# Changing a minibinder against an RNA polymerase sigma-70 factor

The target is an RNA polymerase sigma-70 factor from Bacteroidota, or possibly one domain of it.

Target sequence: MYLSSEDHFKSFYIECFPSVRTYIWAKCGNAQLAEDLAQEAFIRLWDNKNKVEACKAKSFVFKVSNNLFLDYIRHTKVVQSYSLSEIKHQNDLDPQFILDLKEFQKKIDLILESMPEKAREVFLLNRMDKLTYNQIADVLGMSVKTVEKRMQKALEIFSKLKVNP

Starting binder, 79 residues: MSSSFFSGEDLITFIEQMAELREELIEELDNAPNGEYSERELKMLKQEIEFQADVVELMPSPESERLIAELYELLDRLQ

Folding the sequences together gives this model.
């Protein structure tokens, strides 16, 4: 099945675009660049909508966005990871919920910082961006067994640091 | 470089996505006979259940005790 209808493409775009943007943003800390590269990846998906099966569209846009990002780095020589380490109030949410979110963020950031870079990448692609292990293998150009091994390492570290009685 | 891996919106999205995966996992296991999983599938399911319990523990809610108990019950069924 292909995303050849405008309605199917729009549904996929709405569902997936924020994930691709966040993936690039996590790599570079530049919101405008993340927006631009994610948009370009989806333009390329549209141009190839008759060649890319719907079940592979997500891995396609992540792979294209990663390649576009690498090309950008090659031309500019400098990229830094950017994050919002302080949670700004995004909405008028319950103050206790905001405090709980800040506490959760601190804990998960410490766990993620302790992971080897390659394990952390697989973890975020799977748990944040909802790519399957097969899709991650395709995006990163490696075997599914390698992806599984990296995820196993990430989850072991997560478990050890999450609970420490 | 030490920085947060999530924006505030991405953190909320992550929590929501973990809850969705958790509910899908529970529904799938409640609807499927346990005898149809390969050893590899069982290992992956057990690992996923353990991770979901870990996430619930990191972000406690009024439902945490129930969710953790349900997840551990599922894990015991897969033993």
């Amino acid at each position: 099945m292909y995303l050849s209808s405008e309605d199917h493409f729009k549904s996929f775009y709405i569902e997936c675009f924020p994930s691709v943007r966040t993936y690039i943003w996590a790599k570079c800390g530049n919101a405008q660049l993340a927006e631009d590269l994610a948009q370009e990846a989806f333009i390329r998906l549209w141009d190839n909508k008759n060649k890319v099966e719907a079940c592979k569209a997500k891995s396609f846009v992540f792979k294209v966005s990663n390649n576009l990002f690498l090309d950008y780095i090659r031309h500019t020589k400098v990229v830094q990871s950017y994050s919002l380490s302080e949670i700004k109030h995004q909405n008028d949410l319950d103050p206790q919920f905001i405090l709980d979110l800040k506490e959760f963020q601190k804990k998960i950031d410490l766990i993620l910082e302790s992971m080897p870079e390659k394990a952390r990448e697989v973890f975020l692609l799977n748990r944040m961006d909802k790519l399957t292990y097969n899709q991650i293998a395709d995006v990163l150009g490696m075997s599914v067994k390698t992806v599984e091994k990296r995820m196993q390492k990430a989850l072991e570290i997560f478990s050890k640091l999450k609970v420490n009685p | 470089m030490s920085s947060s891996f999530f924006s505030g919106e991405d953190l909320i999205t992550f929590i929501e996505q973990m809850a969705e995966l958790r509910e899908e996992l529970i529904e799938e296991l409640d609807n499927a006979p346990n005898g149809e999983y390969s050893e590899r599938e069982l290992k992956m399911l057990k690992q996923e259940i353990e991770f979901q319990a870990d996430v619930v523990e990191l972000m406690p809610s009024p439902e945490s005790e129930r969710l953790i108990a349900e997840l551990y019950e599922l894990l015991d069924r897969l033993q």

All structures and binding outcomes here come from computation, not measurement.

The site is mostly helical. Target Phe97, Leu101, Phe104, Ile108, Leu112, Met128 and Phe158 offer nonpolar surface, alongside charged Asp109, Arg120, Arg127, Lys130, Glu148 and Lys162. The binder meets them mainly with its opening loop and first two helices. Every change is to the binder, and each round is built on and compared with the best design so far.

## Round 1: Ile15→Met, Met18→Asp, Phe51→Trp

Would these changes hurt how the binder sticks to the target?

Result: Yes, they are predicted to hurt badly.

Beforehand, first-helix Ile15 and Met18 rest on target Phe104 and Arg127, respectively, while second-helix Phe51 nestles among target Phe123, Arg127, Leu155 and Phe158. Tryptophan may be too bulky there, but the variant cannot be placed reliably, so the cause stays open.

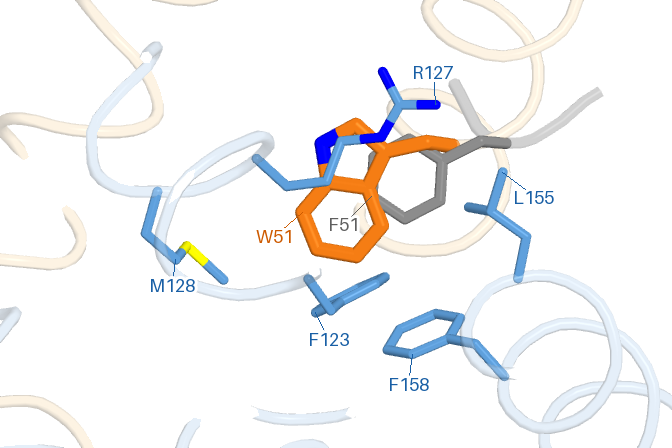
Phe51→Trp near target Phe123, Arg127 and Phe158, with the old side chain gray, the new one orange and target residues blue. In every panel, a dashed line is a polar contact in that particular model; some don't hold up in repeat predictions, and the text doesn't count them.

## Round 2: Phe5→Glu, Arg40→Lys

Does this pair weaken or strengthen binding?

Result: It weakens predicted binding.

Loop residue Phe5 lies against target Asp109, Leu112, Glu113 and Arg120. Glutamate gives up that packing and brings a negative charge near target Asp109, and the binder shifts. Second-helix Lys40 keeps the salt bridge to target Glu148, making position 5 the likelier cause.

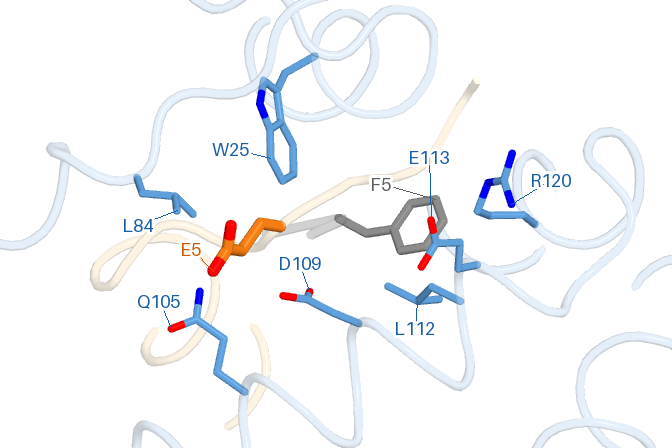
Phe5→Glu with target Asp109, Leu112, Glu113 and Arg120.

## Round 3: Phe5→Tyr, Asp10→Phe

What is the expected binding outcome of these changes?

Result: Probably improved binding. Both are carried forward.

Tyr5 keeps a ring against target Leu112 and Glu113, adds a hydrogen bond to target Arg120, and reaches target Trp25 and Gly29. In the first helix, position 10 trades a hydrogen bond to target Thr22 for packing against target Trp25, staying on target Met128. The new hydroxyl, the new ring or both may account for the gain.

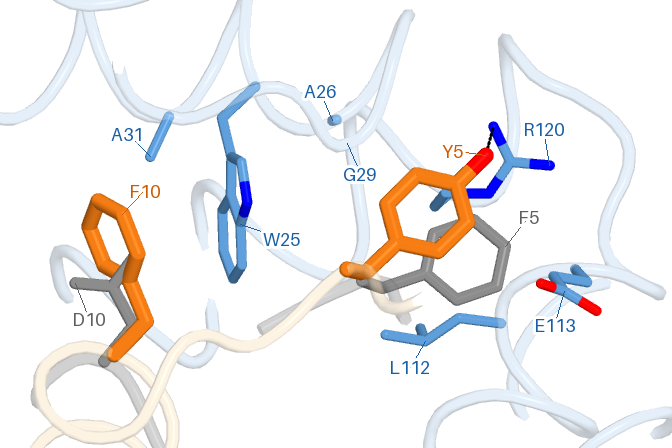
Phe5→Tyr and Asp10→Phe with target Trp25, Leu112 and Arg120.

## Round 4: Phe10→Val, Ile12→Phe, Glu48→Arg

Would these changes hurt the binder's hold?

Result: Yes, a large loss is predicted.

No dependable bound structure emerges. Valine removes the ring that meets target Trp25, and arginine puts a positive charge where second-helix Glu48 pairs with target Arg127. Either could be costly, as could added bulk at first-helix Ile12, which has no consistent target contact beforehand.

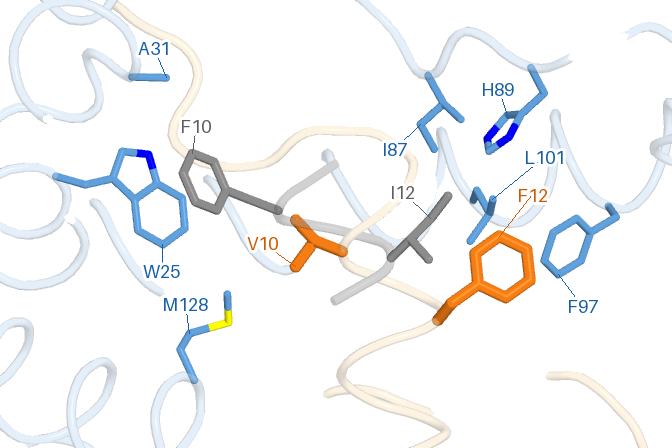
Phe10→Val and Ile12→Phe, overlaid on the earlier pose, with target Trp25, Phe97, Leu101 and Met128.

## Round 5: Tyr5→Phe, Met18→Phe

Do these phenylalanines weaken or strengthen binding?

Result: They sharply weaken modelled binding.

Position 5 loses its steady contacts, including the hydrogen bond to target Arg120, and position 18 leaves target Arg127. Phe5 does pack in the starting design, so the missing hydroxyl alone may not explain this.

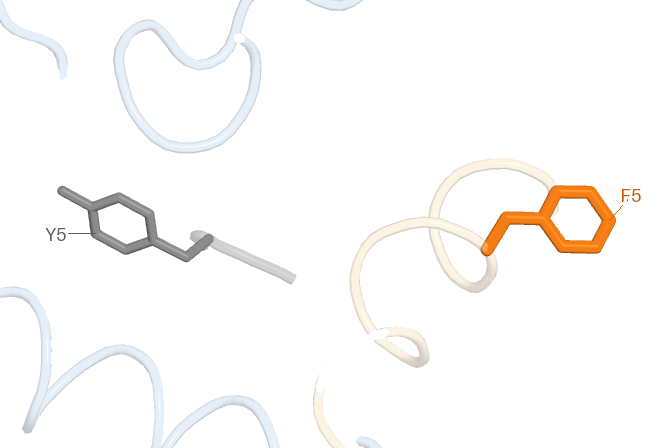
Tyr5→Phe, with the earlier binder overlaid on the new pose.

## Round 6: Phe6→Tyr, Arg40→Val, Glu57→Lys

What binding outcome is expected from this combination?

Result: Probably greatly diminished binding.

Loop residue Phe6 touches target Trp25, Ile108 and Leu112; in a shifted pose, Tyr6 meets target Leu112 and Leu124. A hydroxyl may suit this greasy patch poorly. The second-helix changes also remove salt bridges, from Arg40 to target Glu148 and from Glu57 to target Lys162.

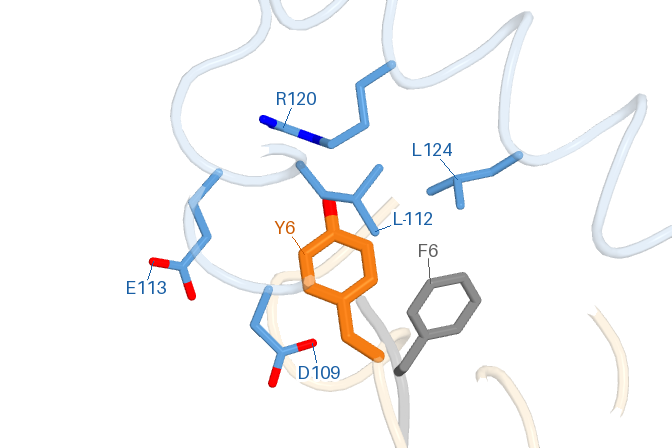
Phe6→Tyr near target Leu112 and Leu124, with the earlier binder overlaid on the new pose.

## Round 7: Glu20→Asp, Leu21→Phe

Would this pair hurt how the binder sticks?

Result: Yes, it is predicted to hurt a great deal.

Both original first-helix residues engage target Lys130, Glu20 by a salt bridge and Leu21 by packing. Neither replacement holds a target contact. Aspartate keeps the charge but may be too short, and a rigid ring may not fit where leucine does.

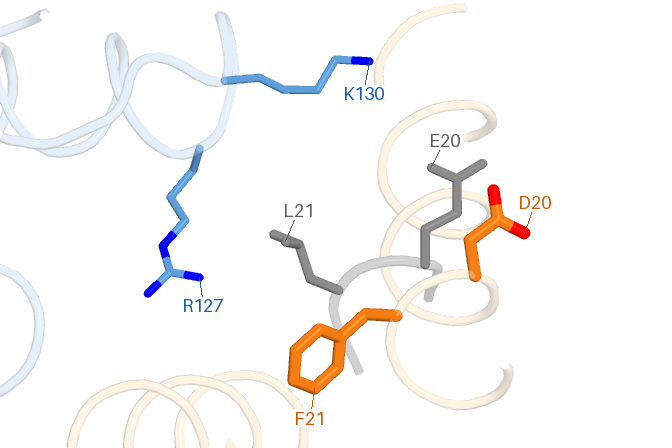
Leu21→Phe and Glu20→Asp with target Arg127 and Lys130.

## Round 8: Tyr5→Leu, Phe6→Glu, Val55→Ile

Do these changes weaken or strengthen binding?

Result: They weaken it severely in the prediction.

Both loop positions let go of the target and the binder moves. Second-helix Ile55 keeps valine's contact with target Phe158 and adds target Phe104. The loop is the likelier problem, since it loses its rings and offers a charge to nonpolar target Ile108 and Leu112.

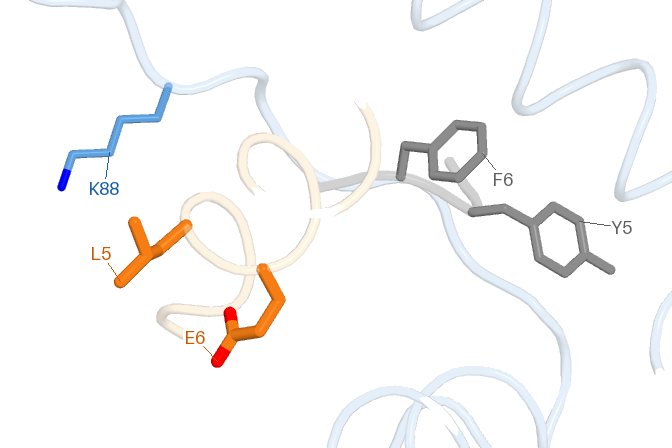
Tyr5→Leu and Phe6→Glu with target Lys88, the earlier binder overlaid on the new pose.

## Round 9: Tyr5→Phe, Phe10→Asp, Ile68→Val

What is the expected effect on binding?

Result: Probably much poorer binding.

This undoes round 3 and trims a third-helix residue that has no steady target contact in either form. Positions 5 and 10 leave target Trp25, and the hydrogen bond to target Arg120 disappears. That supports the value of Tyr5 and Phe10 together, though Val68 could also affect the binder's fold.

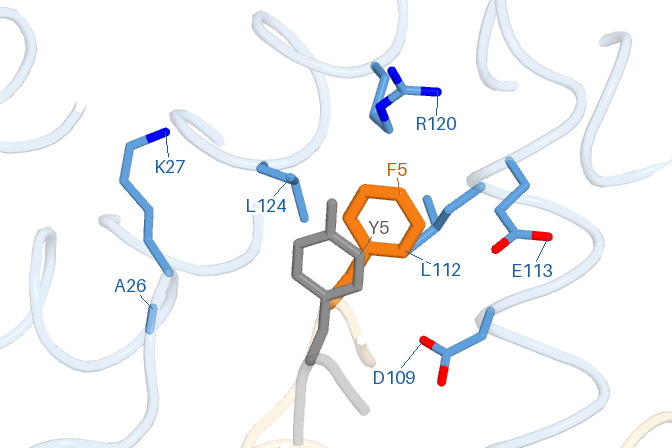
Tyr5→Phe with target Asp109, Leu112, Glu113 and Arg120.

## Round 10: Ser7→Gly, Lys43→Arg

Would these changes hurt binding?

Result: Yes, the computed loss is large.

Loop Ser7 only grazes target Ser85 and Gln105, as second-helix Lys43 does target Gln152. Their replacements add little, so direct contacts do not explain the loss. Binder Tyr5 slips off target Trp25 and Gly29, perhaps because glycine loosens the loop.

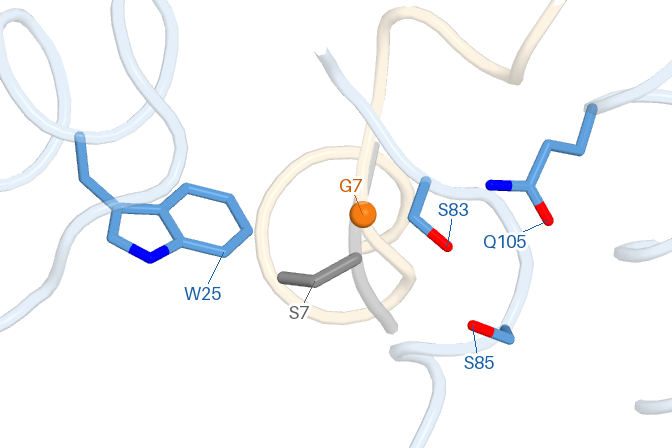
Ser7→Gly with target Trp25, Ser83, Ser85 and Gln105.

## Round 11: Ser4→Gly, Leu58→Ile

Does this pair weaken or strengthen the binder's hold?

Result: It greatly weakens the predicted hold.

Glycine removes the hydrogen bonds from loop Ser4 to target Gln105 and Asp109, and the binder settles differently. Second-helix Ile58 retains leucine's partners, target Phe104, Lys107, Phe158 and Lys162. This points toward the lost serine without isolating it.

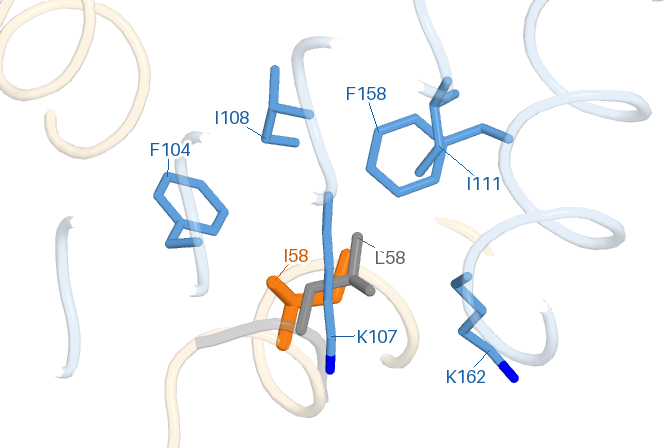
Leu58→Ile with target Phe104, Lys107, Phe158 and Lys162.

## Round 12: Leu11→Ile, Met59→Trp

What is the expected binding outcome of this pair?

Result: Probably improved binding. Both changes join the best design so far.

First-helix Ile11 keeps leucine's contacts with target Leu101, Phe104 and Gln105 and adds target Ile108. Just past the second helix, Trp59 covers target Phe97, Leu101 and Phe104, as methionine does, and also reaches target Asp100. Fuller coverage of this largely nonpolar helix face plausibly helps, though neither change is tested alone.

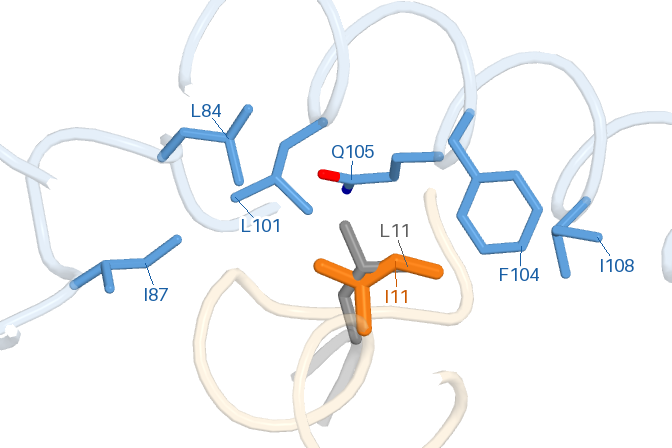
Leu11→Ile with target Leu101, Phe104, Gln105 and Ile108.

## Round 13: Met1→Gln, Ser7→Thr, Phe10→Leu

Would these changes hurt how the binder sticks?

Result: Yes, they are expected to hurt considerably.

Positions 1 and 7 at most brush the target, before and after. Leu10 packs against target Met128, which Phe10 only skims in the best design so far. Elsewhere, binder Ile11 and Phe14 lose target Ile108, suggesting an indirect cost.

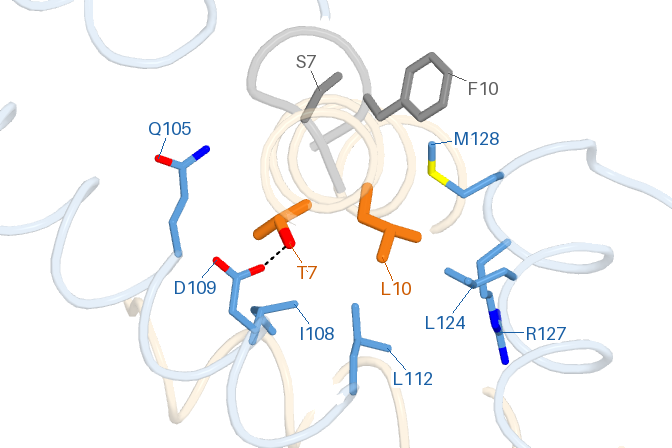
Phe10→Leu and Ser7→Thr with target Gln105, Ile108 and Met128, the earlier binder overlaid on the new pose.

## Round 14: Ser7→Thr, Phe10→Leu

With Met1 retained, do these changes weaken or strengthen binding?

Result: They weaken predicted binding, again steeply.

The loss therefore does not require Gln1. Thr7 grazes target Gln105 and Leu10 now rests on target Thr22, while binder Ile11 again loses target Ile108 and binder Thr13 again loses target Met128. Either change may disturb how the first helix sits.

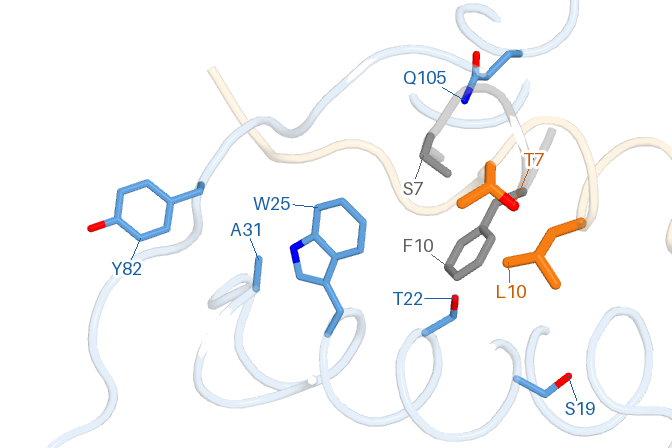
Phe10→Leu and Ser7→Thr with target Thr22, Trp25 and Gln105.

## Round 15: Ser4→Arg, Ser7→Met, Ile11→Ser

What binding outcome is expected here?

Result: Probably far weaker binding.

Arg4 gives up serine's hydrogen bonds and sits near the like charge of target Arg120. Small, polar Ser11 retains only target Phe104 among isoleucine's partners. Met7 makes little contact, and the pose moves. Repulsion and lost packing may both contribute.

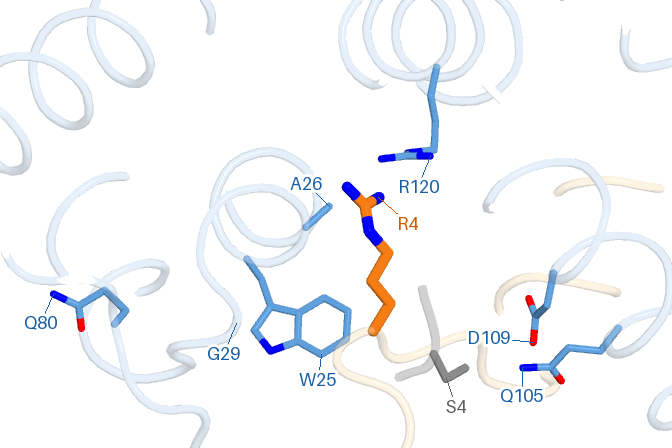
Ser4→Arg with target Gln105, Asp109 and Arg120.

## Round 16: Glu9→Val, Arg40→Lys

Would this pair hurt binding?

Result: Yes, a steep drop is predicted.

First-helix Glu9 just brushes target Ile87, whereas Val9 packs against target Met128. Lys40 still pairs with target Glu148, though without arginine's packing. These local contacts explain little. The binder shifts, however, and its Phe6 loses a backbone hydrogen bond to target Gln105 while its Ile11 leaves target Ile108.

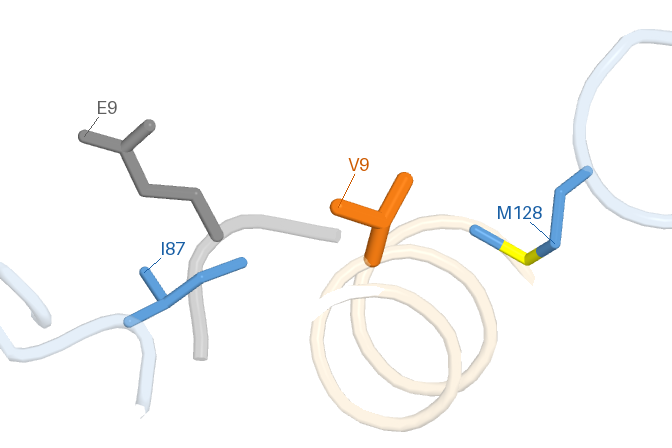
Glu9→Val with target Ile87 and Met128, the earlier binder overlaid on the new pose.

## Round 17: Arg40→Tyr, Leu58→Phe

Do these aromatic side chains weaken or strengthen binding?

Result: They weaken modelled binding.

Tyr40 cannot form the salt bridge to target Glu148. Phe58 gains target Lys107, Ile108 and Ile111 but leaves target Phe104. In the shifted pose, binder Gln47 also loses its hydrogen bond to the backbone of target Gln152. The new packing apparently does not repay these losses.

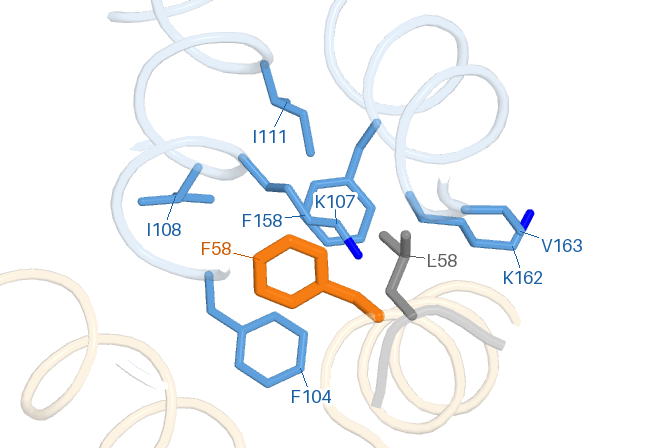
Leu58→Phe with target Phe104, Lys107, Ile111 and Phe158.

## Round 18: Ile12→Leu, Thr13→Gln, Gln17→Asn

What is the expected binding outcome of these first-helix changes?

Result: Probably improved binding. All three are kept.

Leu12 stays on target Leu101 and exchanges target Ile87 for Phe97. Gln13 maintains threonine's contact with target Met128. Asn17 remains against target Lys130 and adds hydrogen bonds to the backbone of target Arg127 and Met128. Its shorter side chain may position the amide better, but the gain belongs to the three changes together.

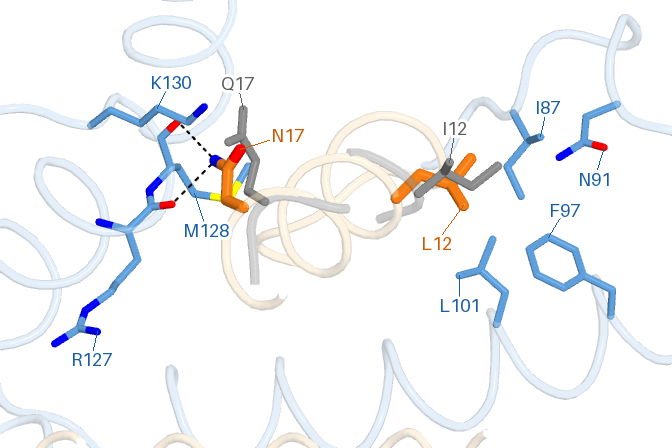
Ile12→Leu and Gln17→Asn with target Phe97, Leu101, Arg127, Met128 and Lys130.

## The final design

The round 18 design is the best overall, with a confidently modelled interface and far better predicted binding than the start. It carries Phe5→Tyr, Asp10→Phe, Leu11→Ile, Ile12→Leu, Thr13→Gln, Gln17→Asn and Met59→Trp.

Final sequence: MSSSYFSGEFILQFIENMAELREELIEELDNAPNGEYSERELKMLKQEIEFQADVVELWPSPESERLIAELYELLDRLQ

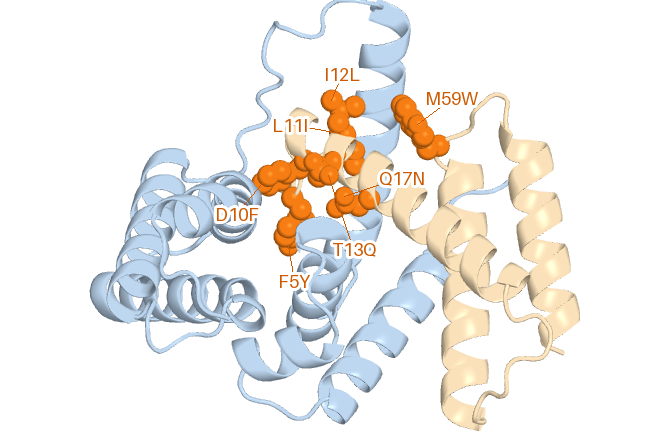
The final complex, with the target pale blue, the binder pale orange and side chains that differ from the start as orange spheres.

## What this target wants from a binder

The predictions favor broad nonpolar coverage. Binder Phe6, Ile11, Leu12, Phe14, Ile15 and Trp59 line the target helix running through Phe97, Phe104 and Leu112. Binder Phe10 offers a ring to target Trp25 and Met128, while binder Phe51, Val55 and Leu58 gather around target Phe158.

They also favor polar groups with suitable reach: binder Ser4 for target Gln105 and Asp109, Tyr5 for target Arg120, and Asn17 for the target backbone at Arg127 and Met128. Complementary charges pair binder Glu20 with target Lys130, Arg40 with target Glu148, Glu48 with target Arg127, and Asp54 and Glu57 with target Lys162.

Because the changes come in groups, single-position advice is inferred. The predictions disfavor variants with charges at binder positions 4 to 6, glycine in that loop, smaller side chains at 10 or 11, or broken salt bridges. Even mild-looking swaps accompany large predicted losses, so check what each change does to contacts across the whole interface.